Scientist: What surface does this nanobody cover on its target, an ArsR family transcriptional regulator from Halobacteria?

The target sequence is MPTEIKRDGPENDDAYSDDAPLTHVFGESGKVKILSALLSERDHDLTISDIHKISGVARSTVYENIGELQEMGLVVKTRERGGSQMYQINTDNEIVDHISKVEELAFERLLELER

The starting nanobody is QVQLQESGGGLVQAGGSLRLSCAASGRTSSIRVMGWFRQAPGKEREFVAAISWLGGSTNYADSVKGRFTISRDNAKNTVYLQMNSLKPEDTAVYYCAAGAYYGYSGPQFYWGQGTQVTVSS

Computed backbone of the complex, before any changes:
Amino acid sequence: MPTEIKRDGPENDDAYSDDAPLTHVFGESGKVKILSALLSERDHDLTISDIHKISGVARSTVYENIGELQEMGLVVKTRERGGSQMYQINTDNEIVDHISKVEELAFERLLELER
Amino acid sequence: QVQLQESGGGLVQAGGSLRLSCAASGRTSSIRVMGWFRQAPGKEREFVAAISWLGGSTNYADSVKGRFTISRDNAKNTVYLQMNSLKPEDTAVYYCAAGAYYGYSGPQFYWGQGTQVTVSS
């Protein structure tokens, strides 16, 4: 849970899906935004509601995409908490390793473009 | 939110060396990249060097390659810029910058207040 983050509410003004470094490389598909959200919180597992809020992707789209991400081994189910299934980026997966490096390089390039 | 504090600037003779440090505090676990920019009087701020946080990949502006080295100490949330073979044209205010995620606000860039480096001929 973010310690100093104030908004639990609507995703509109607080969503960061359009600014995520991976979207600058791969576009703004729901899958890319969901991966970006999970990578941004890589030390924590998240509910579908958390993923929805962080990614800005509608819950239905999260449900539609999370299964494929699990089948590719990119996302794992961790535990249930209060009846909600939790998910986390799979840092043991070599594909995730490479995606993480791409994300950091994209972030680095975006930083280089700051004036 | 991430706060950045530079140190290590000062006056140095051409050909000399300085080491800048930038300590990050606040929500440092979300940092993905850190780097250095500089701005000389009357010029636009320019990129100097960056290091990716997890992977450790480095990149440098052409004007400093071979003379400057960026490094990091992740345990201290600190990056360093070792500046060797300094030239008068390296005179500038040096700014630390970080790219980080900040909760629901998404990716953000954070900047320090800057540290003056003056290279005398």
């Amino acid at each position: 849970m973010p310690t100093e983050i104030k908004r639990d509410g609507p995703e509109n003004d607080d969503a960061y899906s359009d600014d995520a470094p991976l979207t600058h490389v791969f576009g703004e598909s729901g899958k890319v935004k969901i991966l970006s959200a999970l990578l941004s919180e890589r030390d924590h597992d998240l509910t579908i509601s958390d993923i929805h809020k962080i990614s800005g992707v509608a819950r239905s789209t999260v449900y539609e995409n999370i299964g494929e991400l699990q089948e590719m081994g990119l996302v794992v189910k961790t535990r249930e908490r209060g009846g909600s299934q939790m998910y986390q980026i799979n840092t043991d997966n070599e594909i995730v390793d490479h995606i993480s490096k791409v994300e950091e390089l994209a972030f680095e390039r975006l930083l280089e473009l700051e004036r | 939110q991430v706060q950045l504090q530079e140190s290590g600037g000062g006056l140095v003779q051409a050909g000399g060396s300085l080491r800048l440090s930038c300590a990050a505090s606040g929500r440092t676990s979300s940092i993905r990249v850190m780097g250095w920019f500089r701005q000389a009087p009357g010029k636009e701020r320019e990129f100097v060097a960056a290091i990716s946080w997890l992977g450790g990949s480095t990149n440098y502006a052409d004007s400093v390659k071979g003379r400057f080295t960026i490094s990091r100490d992740n345990a201290k949330n600190t990056v360093y810029l070792q500046m060797n073979s300094l030239k008068p044209e390296d005179t500038a205010v040096y700014y630390c910058a970080a790219g980080a995620y900040y909760g629901y606000s998404g990716p953000q860039f954070y900047w320090g207040q800057g540290t003056q480096v003056t290279v005398s001929s």

Colleague: Mainly a helix where the target's hydrophobic F107, L110 and L111 sit among the acidic E104, E108 and E112. The binder's CDR1, CDR2 and framework lie along it, while CDR3 also reaches target P21, S40 and I54. Numbering is sequential along each chain, with no antibody scheme. Every structure and binding outcome here is computed, not measured. Each variant is compared with the template, the best design so far.

Scientist: Following R32->A/L54->A/Y104->V, how does the binder compare with the starting template?

Colleague: It is predicted to bind far worse. In the template, CDR1's R32 hydrogen-bonds to the backbone of target L39 and S40, CDR2's L54 rests against target R42 and E104, and CDR3's Y104 meets target K53 and I54. Trimming all three plausibly removes too much contact, but the variant has no reliable pose to inspect.

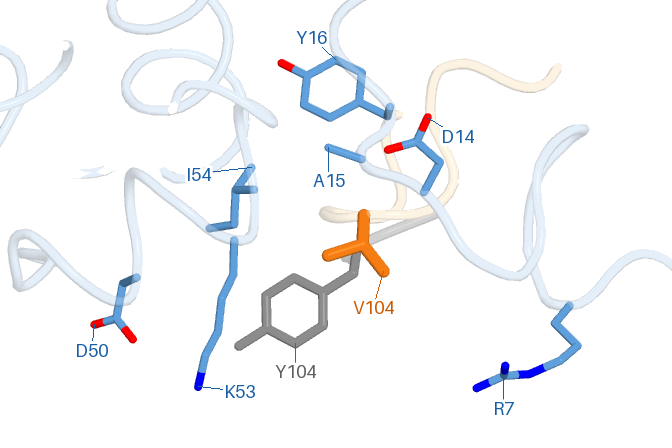
Y104->V near target Y16, K53 and I54, with the old side chain gray, the new one orange and target residues blue. Only one of the repeated predictions is pictured each time, with dashes for its possible hydrogen bonds; the description keeps to bonds found in a majority of the models.

Scientist: Would S52->P/G106->K be a step backward?

Colleague: Yes, a large one in the prediction, with no trustworthy pose. Binder S52 lies against target E104, while G106 has no steady contact. Proline restricts the backbone and replacing glycine removes flexibility, so either substitution might distort its loop.

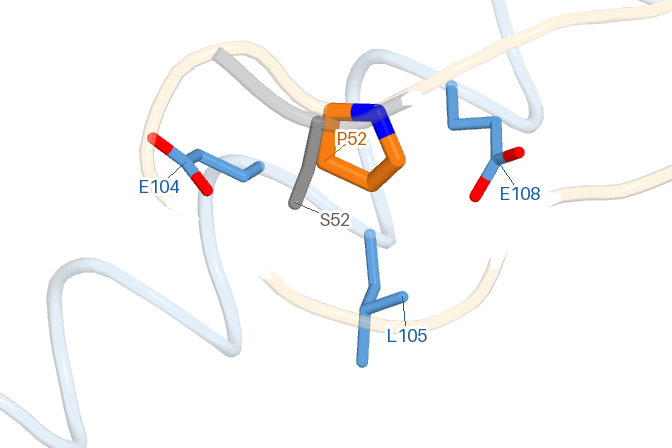
S52->P near target E104, L105 and E108.

Scientist: Tell me whether V33->W/L54->V/F109->S raises binding.

Colleague: It doesn't; predicted binding drops sharply, and the placement is uncertain. Binder V33 and F109 both cover target F107 and L111. Tryptophan may crowd that patch and serine may leave it exposed, though shortening binder L54 beside target E104 could also contribute.

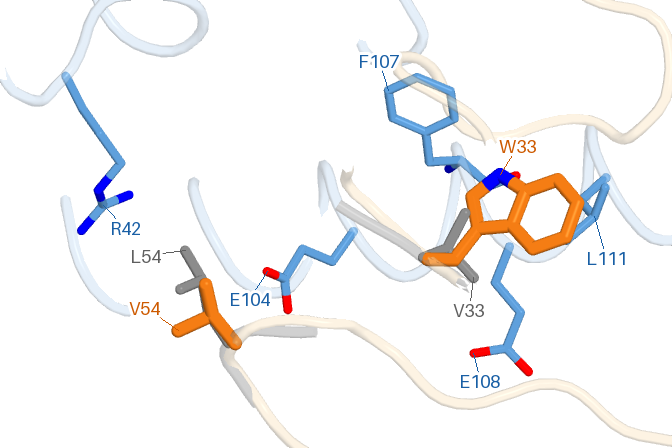
L54->V and V33->W laid onto the earlier design's pose, near target R42, E104, F107, E108 and L111.

Scientist: If the G55->R/F109->Y variant were made, would it lose grip?

Colleague: Yes, its modelled grip loosens greatly. Binder G55 offers a backbone hydrogen bond to target E104, and F109 nestles against target F107, L110 and L111. Tyrosine's hydroxyl could be costly to bury there, or arginine could disturb CDR2. Without a dependable pose, neither can be singled out.

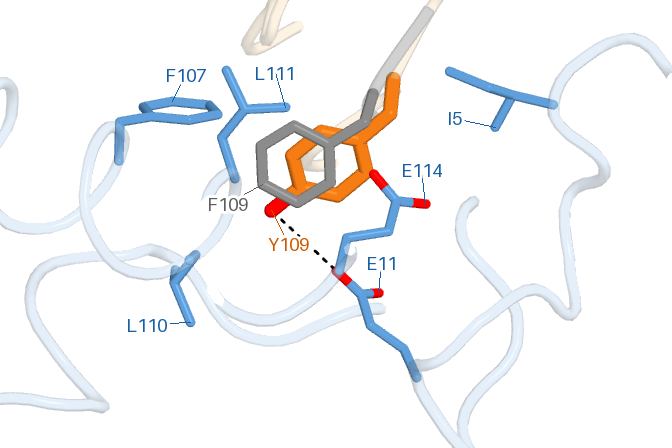
F109->Y near target F107, L110, L111 and E114.

Scientist: Would A100->T/P107->I count as affinity maturation?

Colleague: Yes, predicted affinity improves, and this becomes the template. Binder I107 keeps proline's contacts with target D19, P21 and F107, adds A20, and forms a backbone hydrogen bond with D19. Unlike proline, isoleucine has an amide hydrogen to donate, which may explain the gain. Binder T100 only grazes target F107, as alanine did, but the substitutions aren't tested apart. In CDR2, S57 gains a hydrogen bond to target E108, while L54 loses its hold on target E104.

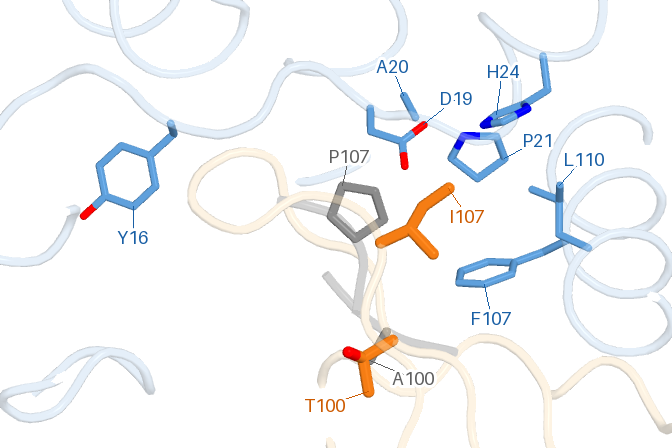
P107->I and A100->T near target D19, A20, P21 and F107.

Scientist: Is S52->H/Y104->E neutral for binding?

Colleague: No, it is predicted to be detrimental. In this template, binder S52 hydrogen-bonds to target E104 and E108. Histidine merely leans on E104, the pose shifts, and binder G55 and S57 lose their hydrogen bonds too, suggesting the ring is too bulky. Meanwhile, glutamate at binder position 104 gives up tyrosine's contact with target I54.

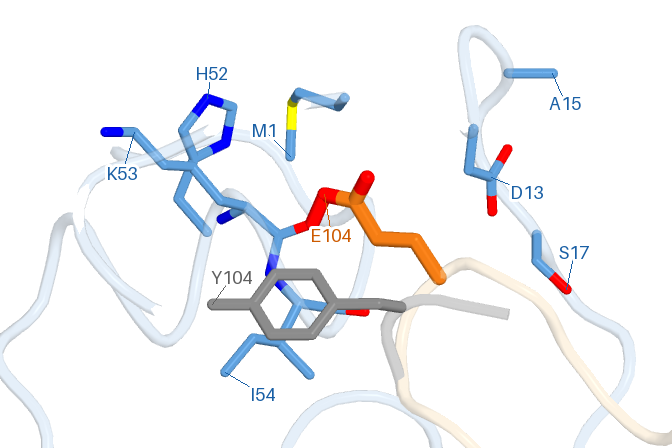
Y104->E near target S17, K53 and I54.

Scientist: How does the binder compare after L54->S/G55->R/T100->V?

Colleague: It binds worse in the model, despite new polar contacts. Binder S54 hydrogen-bonds to target E104, and R55 keeps its backbone bond while adding salt bridges to target D97 and E104. V100, like threonine, hardly reaches the target. However, R55 also approaches the positive target K101, and the pose shifts, which may outweigh those additions.

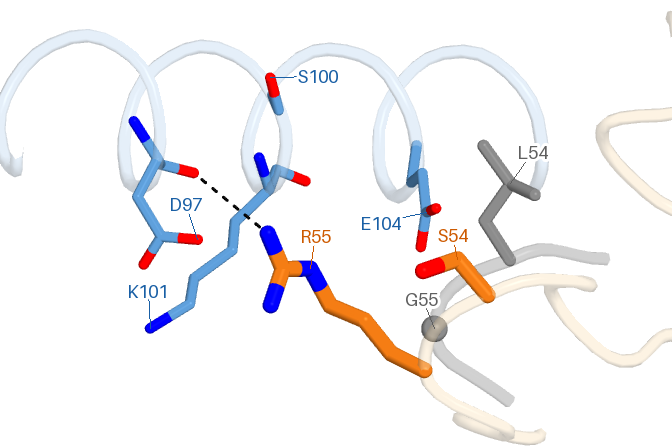
G55->R and L54->S near target D97, K101 and E104.

Scientist: Would G103->A alone set the binder back?

Colleague: Yes, predicted binding worsens. The CDR3 glycine makes a backbone hydrogen bond to target S40, whereas alanine here only brushes target S17, S40 and I54. With these neighbours in the loop, the added methyl group may be awkward to accommodate.

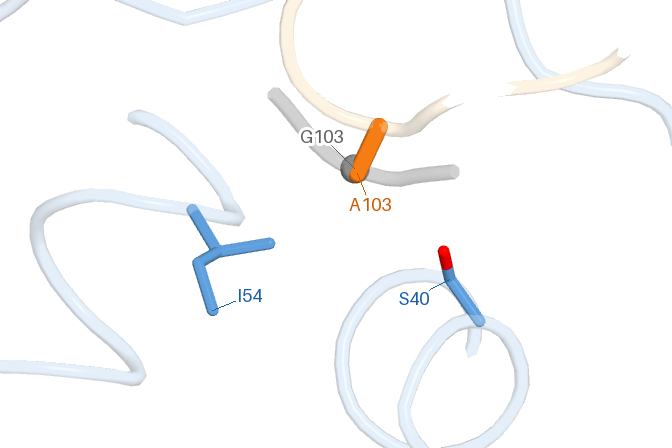
G103->A near target S40 and I54.

Scientist: Does S52->G raise binding?

Colleague: It does in the prediction, and it is carried into the template. Glycine gives up serine's hydrogen bond to target E104 but keeps the backbone bond to target E108. Binder L54, G56 and S57 all gain hydrogen bonds to target E104, the first two through their backbones. Removing the side chain seems to let CDR2 settle around that carboxylate.

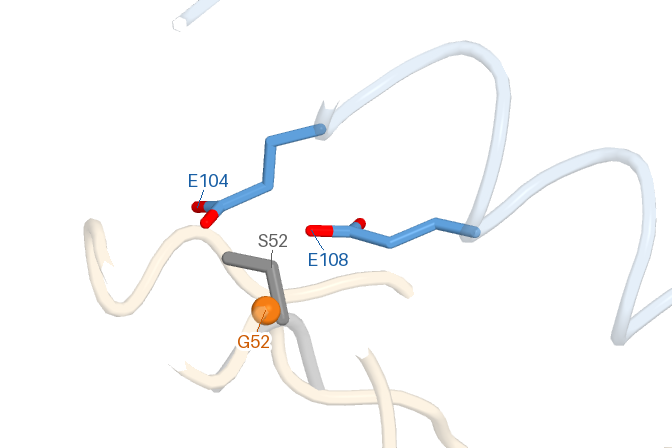
S52->G near target E104 and E108.

Scientist: Would the Y102->R variant lose grip?

Colleague: No, its expected grip stays about the same, so the template stands. The CDR3 tyrosine only skims target D8 and S40, while arginine forms a salt bridge with target E41. Such a pair may barely repay the cost of displacing water from both charges.

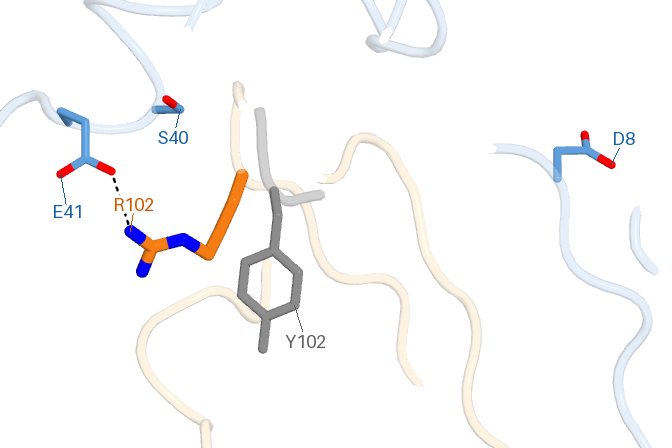
Y102->R near target D8, S40 and E41.

Scientist: Would Y104->L mature affinity?

Colleague: No, computed affinity stays roughly flat, and it isn't kept. Leucine preserves the contacts with target K53 and I54 but loses Y16 and a backbone hydrogen bond with S17. Framework R45 gains contact with target R115, perhaps compensating. The aromatic ring appears dispensable.

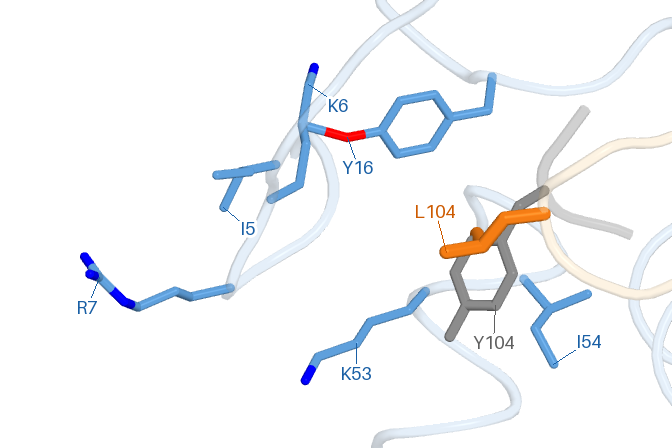
Y104->L near target Y16, K53 and I54.

Scientist: Is R27->Y a neutral change?

Colleague: Yes, about neutral in the model, leaving the template unchanged. The CDR1 arginine's salt bridge to target D8 disappears, and tyrosine finds no lasting partner. Binder R32 also ceases to sit near the like-charged target R42. Either those effects cancel or the bridge is worth little.

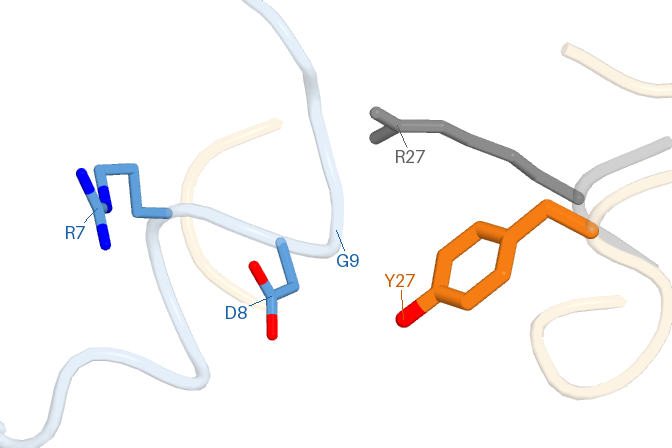
R27->Y near target R7, D8 and G9.

Scientist: Following G55->S/G103->A, how does binding compare?

Colleague: It is predicted to be far worse. Binder S55 keeps the backbone bond to target E104 and adds one from its side chain, while A103 bonds to target S40 and touches I54, where this template's glycine makes only faint contact. Binder W53 gains a bond to target E104, but G56 and S57 lose theirs. These contacts don't explain so large a drop.

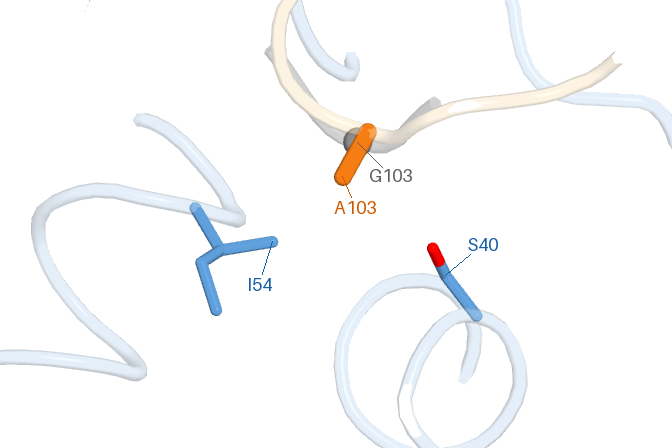
G103->A near target S40 and I54.

Scientist: Would G56->N/G99->F/S105->T be a step backward?

Colleague: Yes, modelled binding worsens greatly. Binder F99 reaches target F107, L110 and L111, which glycine scarcely approached, but the pose shifts. Binder F109 loses target F107, and I107 loses its backbone bond with target D19, so the new ring may be crowding an occupied patch. N56 also forfeits glycine's bond to target E104, and T105 loses serine's faint contact with target S17.

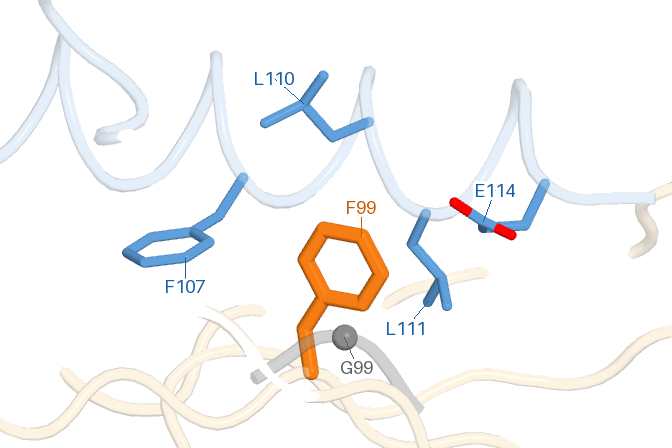
G99->F near target F107, L110 and L111.

Scientist: Tell me whether R27->D/G55->V/Y102->L raises binding.

Colleague: It doesn't; predicted binding is about level, and the template stays. Binder D27 loses the bridge to target D8, and L102 has no steady partner. V55 retains the backbone bond to target E104 and rests against it and K101, perhaps offsetting binder S57's lost hydrogen bonds. So position 55 can accept a side chain, at least in this combination.

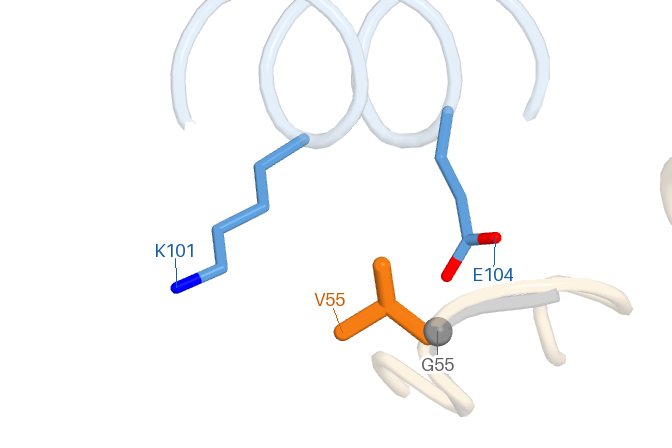
G55->V near target K101 and E104.

Scientist: Would G52->E/G55->Q/Y101->L cost the binder its grip?

Colleague: Its predicted grip loosens greatly. Binder E52 puts a negative charge beside target E104, and the backbone bonds from binder positions 52, 54, 55 and 56 disappear. In CDR3, L101 keeps target P21 and F107 but loses tyrosine's reach to A20 and S40. Repulsion and crowding are plausible causes, though neither is isolated.

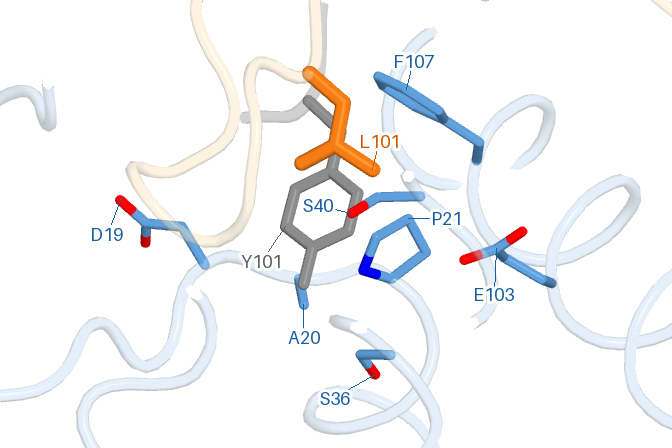
Y101->L near target A20, P21, S40 and F107.

Scientist: Would Y102->R/G103->A/Y104->G be an affinity-maturing change?

Colleague: Yes, predicted affinity rises, and all three join the template. Binder R102 bridges to target E41, despite sitting near the positive R7. A103 tucks against target A37 and makes a backbone hydrogen bond to S40. G104 sheds tyrosine's side-chain contacts but keeps the backbone bond with target S17 and adds one with I54. Alone, Y102->R is neutral and G103->A is unfavorable on an earlier template. Glycine may free the loop to accommodate its neighbours, but Y104->G is never tested alone.

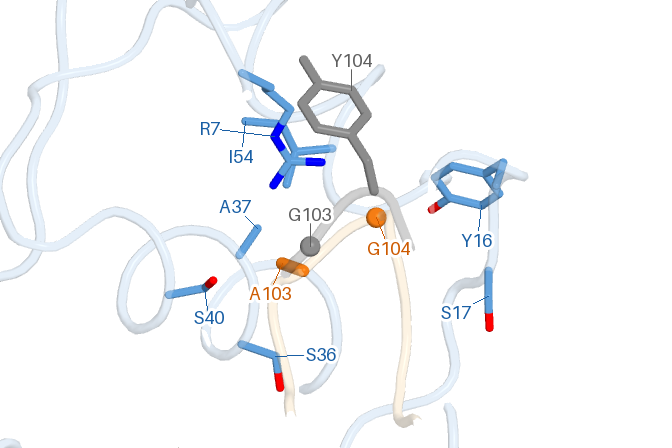
Y104->G and G103->A near target S17, A37, S40 and I54.

Scientist: Is G35->D/S105->G neutral for binding?

Colleague: No, it is strongly detrimental in the prediction. Binder G35 lies just beside target L111, a poor setting for a charge, and G105 loses serine's light contact with target A15 and S17. The pose shifts, with binder V33, F37 and F47 losing target E108, L111 and E112, respectively. New salt bridges from binder R27 and R32 evidently don't compensate. Aspartate is the likelier cause, but that is an inference.

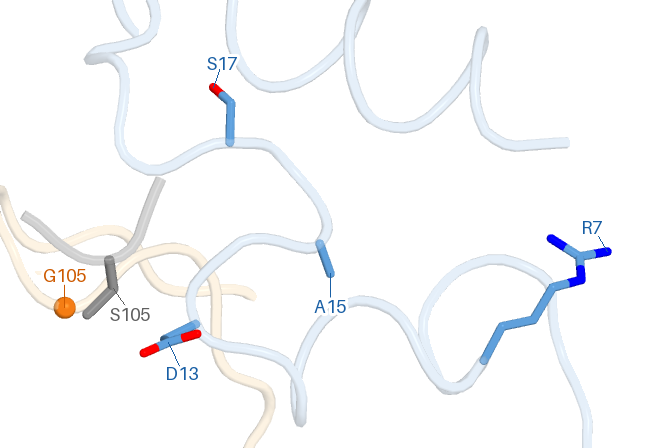
S105->G near target A15 and S17.

Scientist: Which design comes out best overall?

Colleague: The one carrying S52->G/A100->T/Y102->R/G103->A/Y104->G/P107->I. It is predicted to bind far better than the start, with a confidently modelled interface.

Its sequence is QVQLQESGGGLVQAGGSLRLSCAASGRTSSIRVMGWFRQAPGKEREFVAAIGWLGGSTNYADSVKGRFTISRDNAKNTVYLQMNSLKPEDTAVYYCAAGTYRAGSGIQFYWGQGTQVTVSS

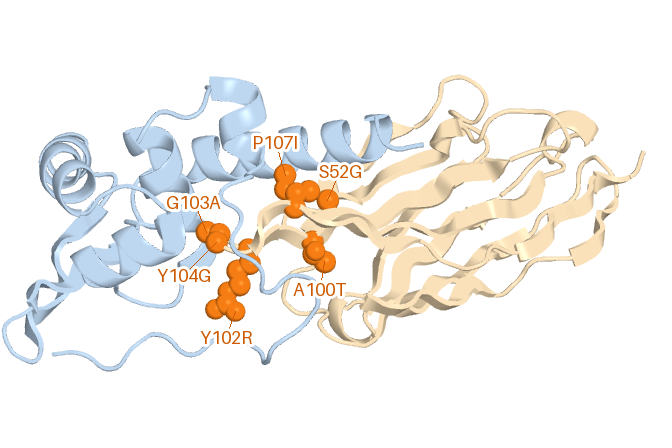
The whole final complex, with the target pale blue, the binder pale orange and side chains that differ from the start as orange spheres.

Scientist: So what does this target want from a binder?

Colleague: The predictions favor hydrophobic cover for target F107, L110 and L111, supplied by binder V33, F37 and F109. Binder Y101 and I107 extend that cover to target A20 and P21. Target E104 and E108 suit backbone hydrogen bonds from CDR2, with glycine at binder position 52 and a hydroxyl at 57. Near target S17, A37, S40 and I54, the favored arrangement is a small alanine and glycine at binder positions 103 and 104, bonding through their backbones, alongside R102.

The predictions argue against bulk or negative charge at binder position 52, and more tentatively against crowding the hydrophobic patch or placing polar groups in it, at positions 33, 35, 99 and 109. They give little reason to chase peripheral salt bridges at the expense of a close fit along the target's helix.